# Editing a nanobody against a Flavobacterium DUF7793 protein

The target is a DUF7793 domain-containing protein from Flavobacterium, possibly a single domain of it.

Target sequence: MTELENEFIRFWIVDGILYSKFKREVNFDLDIIKKLIETRHAISNNVNQYWCYDVKEANEFPKECRDYADIHGQDFLFACALVINSHIQKFLFNTFLKLKKSKIPFQAFTDNEKAMEWLMEIKAKNES

Starting nanobody, numbered sequentially rather than by an antibody scheme: EVQLVESGGGLVQAGGSLRLSCVASGIDIEDNFVAWYRQPPGNERDWVATIILDVEFYADSVKGRFTVSRDNAKNTLYLQMNSLEPEDTATYYCWDLWDSIWGQGTLVTVSS

The two are predicted to dock like this:
């Protein structure tokens, strides 16, 4: 399975990288984050992924969703590149991720191409 | 509904001080990233200061002059601005990373 979508997000796999894009603007609640994680796990099919996670259409990410994602959202991942709107958000996000010490390599980018390059670099190291 | 309301802006002479407040509702400021940004006239918004996981961070242009702090009981983020310069003239915003929400802003004008 190389493509899967639900009512609000599409996932697909190209060259060993998992991509996603929201189909519309999304304000997270507990039901949405559970469905997002469930759908990502389904396309992953018990194989760890390098995820290019475009969140430009996601607006609100409340604490209960953050707590759920901290527990359940990092399964089946080797790394995650978060693609966001601005360089200032990139700085704050990357500072937070560094302080939080996430379980996997996790980094924010404002450029899809740089996010992909970073993931491919990690993939090459892991597979060499 | 998450809301951020800035206040405390005004006209001040160079060398003076102002304290800005950002009052949050709909979130607990302790659990969220709320940061100070500023938009000088005719320019993009620039990051100023924030508290991330109880650690204070500052833009180089304001280090030693500005202090960010918060009062969790009042659900308020503060920016104490000292030794103000005309270059500090801007609309000051607070912004919540996790909810991607801006306040309406408070204007600070520093006259020479």
């Amino acid at each position: 399975m190389t493509e899967l979508e639900n009512e609000f997000i599409r996932f697909w796999i190209v060259d060993g990288i998992l991509y996603s894009k929201f189909k519309r603007e999304v304000n997270f609640d507990l039901d949405i984050i559970k469905k997002l994680i469930e759908t990502r796990h389904a396309i992953s099919n018990n194989v760890n992924q390098y995820w290019c996670y475009d969140v430009k259409e996601a607006n609100e990410f409340p604490k209960e969703c953050r707590d759920y994602a901290d527990i359940h959202g990092q399964d089946f991942l080797f790394a995650c590149a978060l693609v966001i709107n601005s360089h200032i958000q990139k700085f704050l996000f990357n500072t937070f991720l560094k302080l939080k010490k996430s379980k996997i390599p996790f980094q924010a980018f404002t450029d899809n191409e740089k996010a992909m390059e970073w993931l491919m670099e990690i993939k090459a190291k892991n597979e060499s | 509904e998450v809301q951020l309301v800035e206040s405390g802006g005004g006209l001040v002479q160079a060398g003076g001080s102002l304290r800005l407040s950002c009052v949050a509702s709909g979130i607990d400021i302790e659990d969220n990233f709320v940061a100070w940004y500023r938009q000088p006239p005719g320019n993009e918004r620039d990051w100023v200061a924030t508290i991330i996981l109880d650690v204070e961070f500052y833009a180089d242009s304001v280090k030693g002059r500005f202090t960010v702090s918060r009062d969790n009981a009042k659900n308020t983020l503060y920016l104490q601005m000292n030794s103000l310069e005309p270059e500090d003239t801007a609309t000051y915003y607070c912004w919540d990373l996790w909810d991607s929400i801006w306040g309406q802003g408070t204007l600070v004008t520093v006259s020479s």

Every structure here is computed, and every statement about binding is inferred from those structures, with nothing measured.

## Trial 1: L97F

The edit L97F, in the nanobody's CDR3, is predicted to improve binding over the starting design. Leu97 rests against the target's Phe93, and Phe97 keeps that contact while also reaching the target's Gln89. The broader ring probably covers more of this helical surface. Elsewhere, binder Thr50 loses its contact with target Leu92, and binder Asp99 no longer sits close to the like charge of target Glu60, which may also help. The L97F variant becomes the working design.

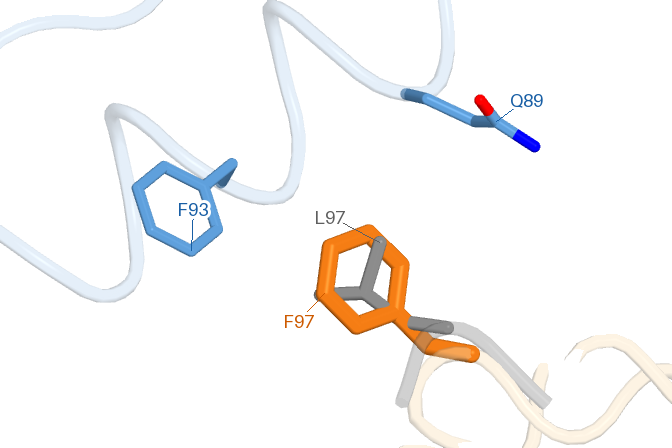
L97F beside target Gln89 and Phe93, with the old side chain in gray, the new one in orange and target residues in blue. These views use one predicted model apiece and draw its polar contacts as dashes; the text counts only contacts that most of the models share.

## Trial 2: N32Y/D99T

With N32Y in CDR1 and D99T in CDR3, predicted affinity rises. In the working design, Asn32 only grazes the target's Arg66. Tyr32 lies against target Pro62 and Lys63 and forms a hydrogen bond to the Lys63 backbone, a natural role for a flat ring with a polar tip.

Asp99 brushes the target loop from Asn59 to Pro62, and Thr99 brushes only Asn59 and Glu60. Removing a negative charge near a glutamate could be useful too, so neither edit can take the credit alone. Both are carried forward.

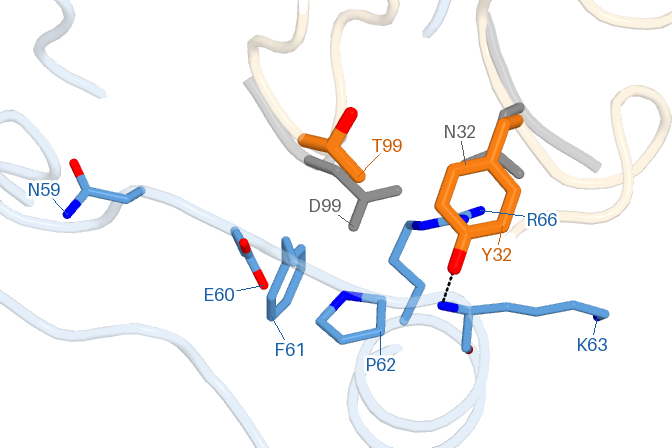
N32Y/D99T with target Asn59, Glu60, Phe61, Pro62, Lys63 and Arg66.

## Trial 3: Y32I

The CDR1 edit Y32I is expected to reduce affinity sharply. Tyr32's contacts with target Pro62 and Lys63 disappear, along with its hydrogen bond, and Ile32 finds no consistent partner. Isoleucine is shorter and branches close to the backbone, so it probably cannot reach the surface that the ring covers. Being hydrophobic is evidently not enough here. The working design keeps Tyr32.

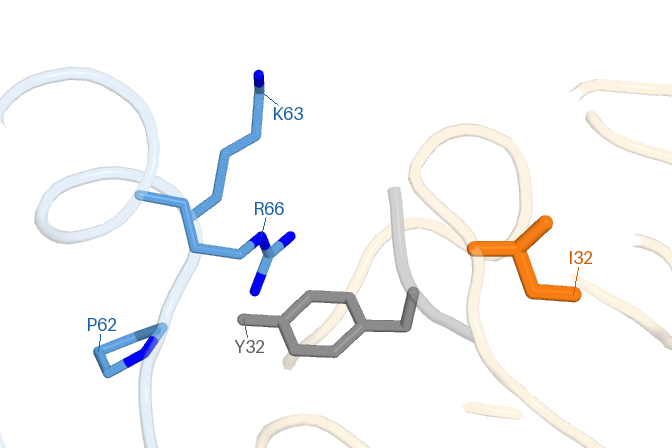
Y32I with target Pro62, Lys63 and Arg66.

## Trial 4: F33Y/L53M

Pairing F33Y in CDR1 with L53M in CDR2 gives a design that underperforms in silico. Tyr33 touches the target's Phe96 just as Phe33 does, and Met53 meets the same target residues as Leu53: Phe96, Leu99 and Lys100. The contacts therefore do not explain the decline. A hydroxyl may be awkward beside a nonpolar patch, or flexible methionine may cost more to hold in place, but the pair does not separate these possibilities. Neither edit is kept.

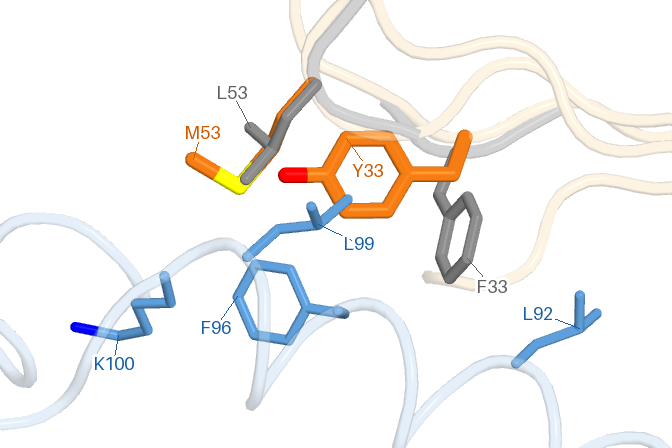
F33Y/L53M with target Leu92, Phe96, Leu99 and Lys100.

## Trial 5: F33I

Predicted affinity increases with F33I in CDR1. Both the old ring and the new branched chain sit against target Phe96, so no new partner accounts for the gain. One possibility is that a compact nonpolar residue fits better in a space shared with binder Ile52, Leu53 and Trp98, which also gather around that phenylalanine. Ile33 joins the working design.

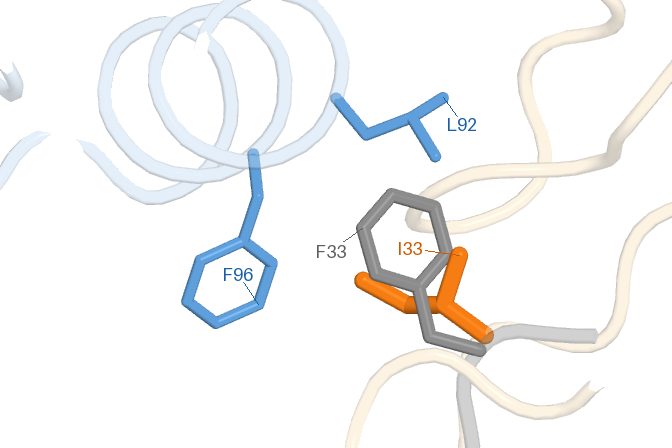
F33I with target Leu92 and Phe96.

## Trial 6: L53Y

The CDR2 edit L53Y leaves predicted affinity about the same. Tyr53 takes over Leu53's contacts with target Phe96, Leu99 and Lys100 and adds none. This position seems to have room for a larger side chain but to gain nothing from the ring or its hydroxyl. Leu53 stays.

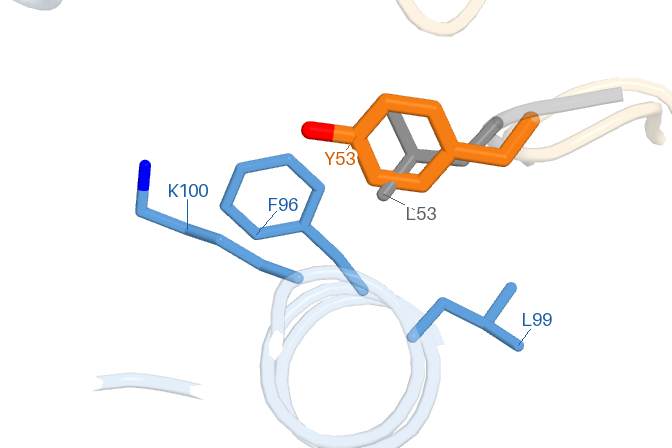
L53Y with target Phe96, Leu99 and Lys100.

## Trial 7: I52F

The neighboring CDR2 edit, I52F, is predicted to impair binding severely. Ile52 nestles among target Leu92, Thr95, Phe96 and Leu99, which span two turns of a helix. Phe52 keeps the last three but loses Leu92. The disturbance also spreads: binder Ile33 loses target Phe96, and binder Leu53 loses both Phe96 and Lys100.

The likely cause is that the ring is too bulky for this central site and holds its neighbors away from the helix. Adjacent positions can thus differ greatly in how much size they tolerate. Ile52 is retained.

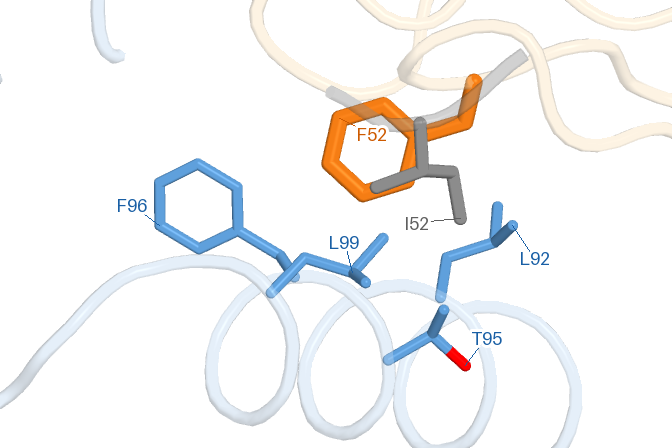
I52F with target Leu92, Thr95, Phe96 and Leu99.

## Trial 8: D31V

Predicted affinity falls steeply with D31V in CDR1. Asp31 lies against the target's Lys63, and its backbone forms a hydrogen bond with target Arg66. With valine, the complex cannot be modelled reliably, so there are no new contacts to interpret. Aspartate's negative charge plausibly suits these two basic residues, while valine offers no charge and may also constrain the loop. The edit is dropped.

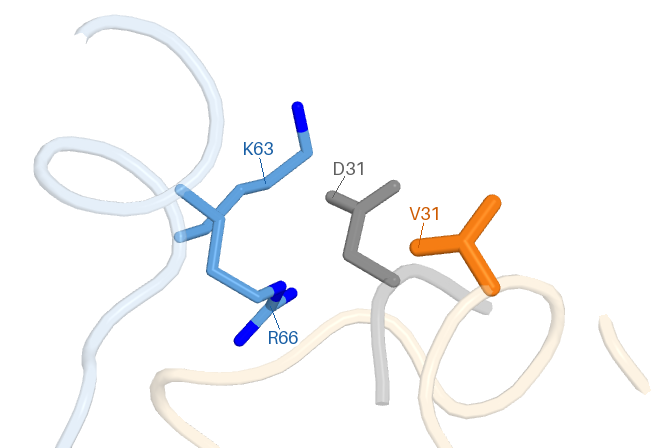
D31V with target Lys63 and Arg66.

## Trial 9: E56P

In silico, the CDR2 edit E56P performs about as well as the working design. Neither Glu56 nor Pro56 makes a lasting contact with the target. The loop appears to tolerate both the loss of charge and proline's restricted backbone at this spot, without benefiting from either. Glu56 remains.

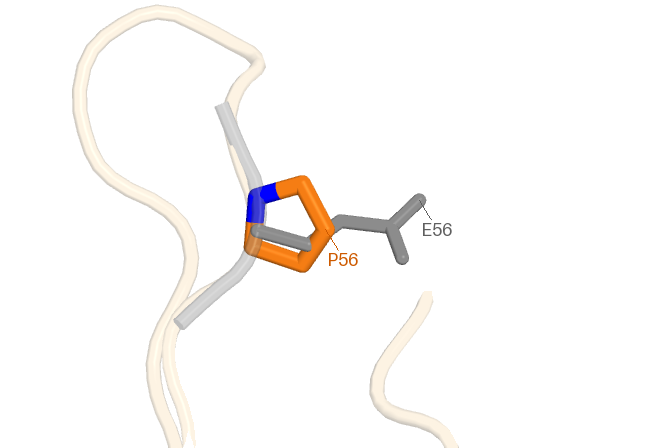
E56P, with no target residue near enough to be drawn.

## Trial 10: D31Y/W98D

Together, D31Y in CDR1 and W98D in CDR3 are expected to reduce affinity greatly. In the working design, Asp31 engages target Lys63 and Arg66. Trp98 contacts target Phe61, Arg66, Phe93 and Phe96, and its backbone forms a hydrogen bond with the backbone of Phe61. The edited nanobody has no trustworthy modelled position on the target.

Putting a small charged residue among three phenylalanines should be costly. However, D31V has shown that replacing Asp31 alone can be as disruptive, so the effect of W98D cannot be isolated. Both edits are discarded.

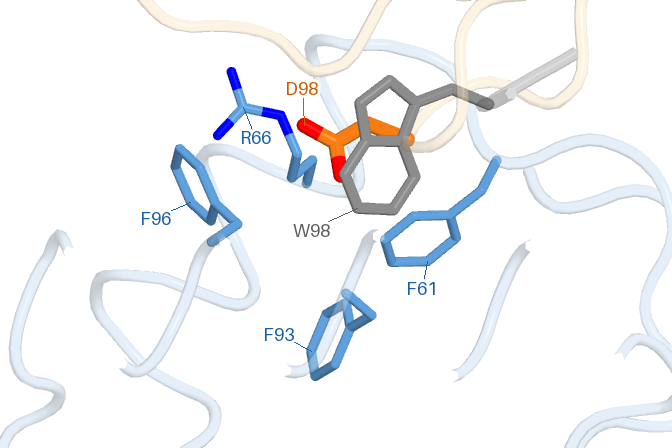
The W98D edit with target Phe61, Arg66, Phe93 and Phe96.

## Trial 11: Y32F/I33T

The CDR1 pair Y32F/I33T underperforms in silico by a wide margin. Phe32 gives up the tyrosine's contacts with target Pro62 and Lys63, including the hydrogen bond, and leans on target Arg66 instead. Thr33 has no persistent contact, whereas Ile33 touches target Phe96. Threonine is branched like isoleucine but smaller and more polar, which may leave that ring poorly covered. Either edit could contribute to the loss, and neither is adopted.

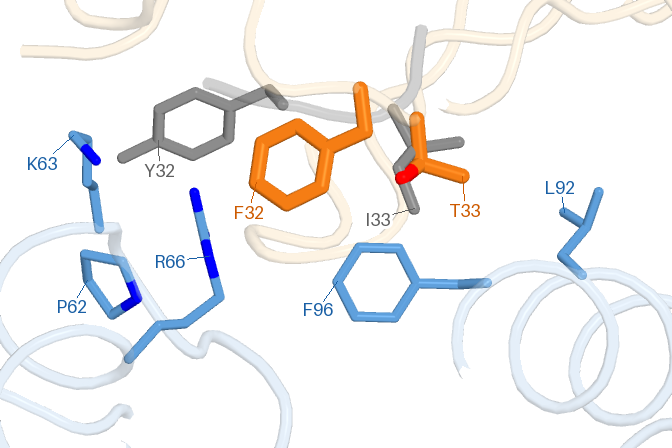
Y32F/I33T with target Pro62, Lys63, Arg66, Leu92 and Phe96.

## Trial 12: Y32F/F97L

Combining Y32F in CDR1 with F97L in CDR3 leaves predicted affinity essentially unchanged. Phe32 again lacks the tyrosine's hydrogen bond and only skims target Lys63 and Arg66. Leu97 holds on to target Gln89 and Phe93 but misses Leu92, which Phe97 now reaches. Binder Leu53 also loses target Lys100.

These lost contacts do not explain the even result. It suggests that Tyr32's hydroxyl is dispensable when a ring remains, and that Phe97's earlier advantage depends on its surroundings. It also points toward I33T as the larger problem in trial 11, though that edit is not tested alone. The working design keeps Tyr32 and Phe97.

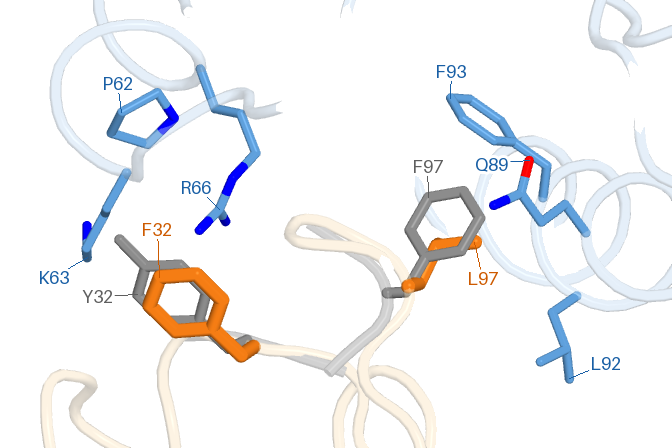
Y32F/F97L with target Pro62, Lys63, Arg66, Gln89, Leu92 and Phe93.

## Trial 13: L53P

With L53P in CDR2, predicted affinity decreases. Leu53 spans target Phe96, Leu99 and Lys100, while Pro53 touches only Leu99. Binder Phe57 also loses target Leu99, although binder Thr50 regains target Leu92. Since tyrosine is tolerated at position 53, the trouble is probably proline's short reach or its effect on the loop's shape. Leu53 is kept.

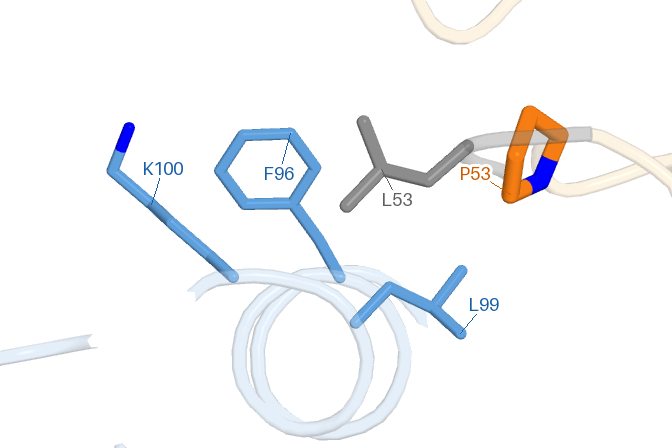
L53P with target Phe96, Leu99 and Lys100.

## Trial 14: V55L/F57L

The CDR2 pair V55L/F57L is expected to enhance affinity. Leu55 maintains the valine's contact with target Leu99. At position 57, phenylalanine touches target Thr95 and Leu99, whereas leucine touches Phe91 and Thr95, farther back along the helix.

The surroundings adjust as well. Binder Trp47 and Thr50 pick up target Leu92 as binder Trp95 and Phe97 let go of it, and binder Leu53 loses target Lys100. Lengthening one side chain while trimming the other may let the nanobody settle more evenly along the helix, though their separate effects are unknown. Both edits enter the working design.

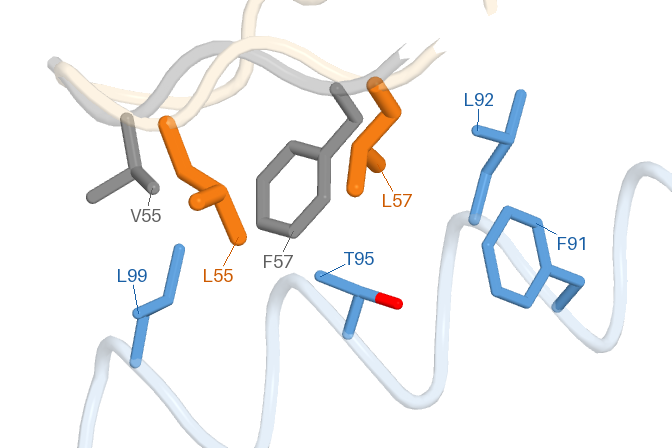
V55L/F57L with target Phe91, Leu92, Thr95 and Leu99.

## Trial 15: D31M

The CDR1 edit D31M is predicted to impair binding markedly. Met31 preserves both the contact with target Lys63 and the backbone hydrogen bond to target Arg66, and the only contact lost is between binder Trp47 and target Leu92. That seems too little to explain so large a drop.

Valine, tyrosine and methionine at position 31 all remove a negative charge, and all appear in designs predicted to be far weaker. Attraction to the nearby lysine and arginine is therefore a reasonable inference, although the structures do not establish a salt bridge. Asp31 stays.

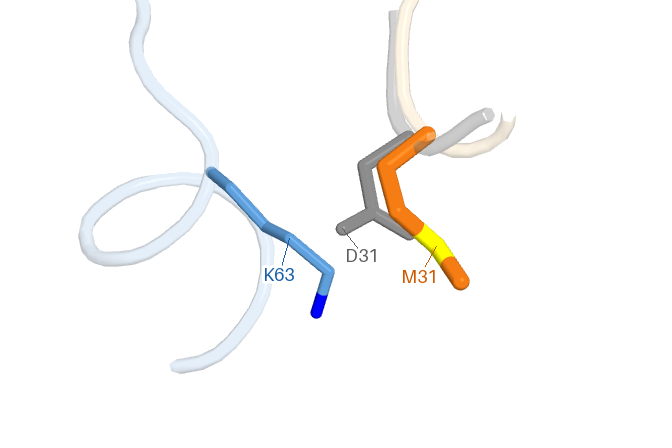
D31M with target Lys63.

## Trial 16: S100K

The CDR3 edit S100K outperforms the working design in silico. Ser100 forms a hydrogen bond to the backbone of target Asn59. The binder's new Lys100 trades that bond for side-on contact with Asn59 and a hydrogen bond to target Gln89. Its length probably lets it bridge the loop and the helix, with the hydrocarbon stem against one and the amino group reaching the other. The edit is kept.

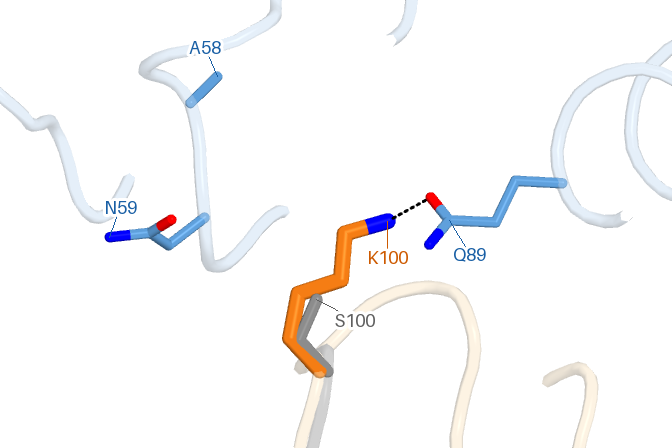
S100K with target Ala58, Asn59 and Gln89.

## The final design

The best design overall carries N32Y/F33I/V55L/F57L/L97F/D99T/S100K. Its predicted affinity is far higher than that of the starting nanobody, and its interface is modelled with confidence.

Final sequence: EVQLVESGGGLVQAGGSLRLSCVASGIDIEDYIVAWYRQPPGNERDWVATIILDLELYADSVKGRFTVSRDNAKNTLYLQMNSLEPEDTATYYCWDFWTKIWGQGTLVTVSS

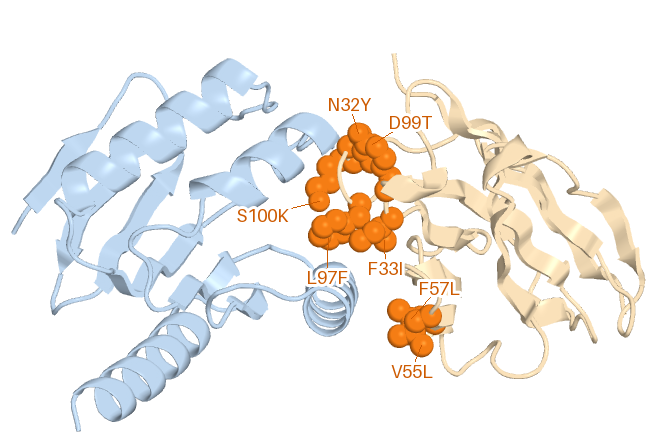
The whole final complex, with the target in pale blue, the binder in pale orange and side chains that differ from the start as orange spheres.

## What this target wants from a binder

The predictions favor close-fitting nonpolar side chains along the target's helical surface from Ile88 to Leu99. Binder Ile52 sits at the center, with Ile33 against target Phe96, Leu53 and Leu55 against target Leu99, and Leu57 against target Phe91 and Thr95. Binder Trp47 and Thr50 help cover target Leu92, and binder Trp95 meets target Gln89, though these three positions are untested.

In CDR3, the favored arrangement has Trp98 linking target Phe61 and Arg66 to Phe93 and Phe96. Beside it are a large hydrophobic residue at binder position 97, neutral threonine at 99, and lysine at 100 reaching target Asn59 and Gln89. In CDR1, the predictions favor Asp31 beside target Lys63 and Arg66, and an aromatic ring at position 32, with tyrosine giving the fullest contact.

They argue against uncharged replacements for Asp31, isoleucine at 32, a bulky ring at 52 and proline at 53. Polar residues at 33, methionine at 53 and aspartate at 98 are also suspect, though each is seen only alongside another edit. Tyrosine at 53 and proline at 56 are tolerated but bring no predicted gain.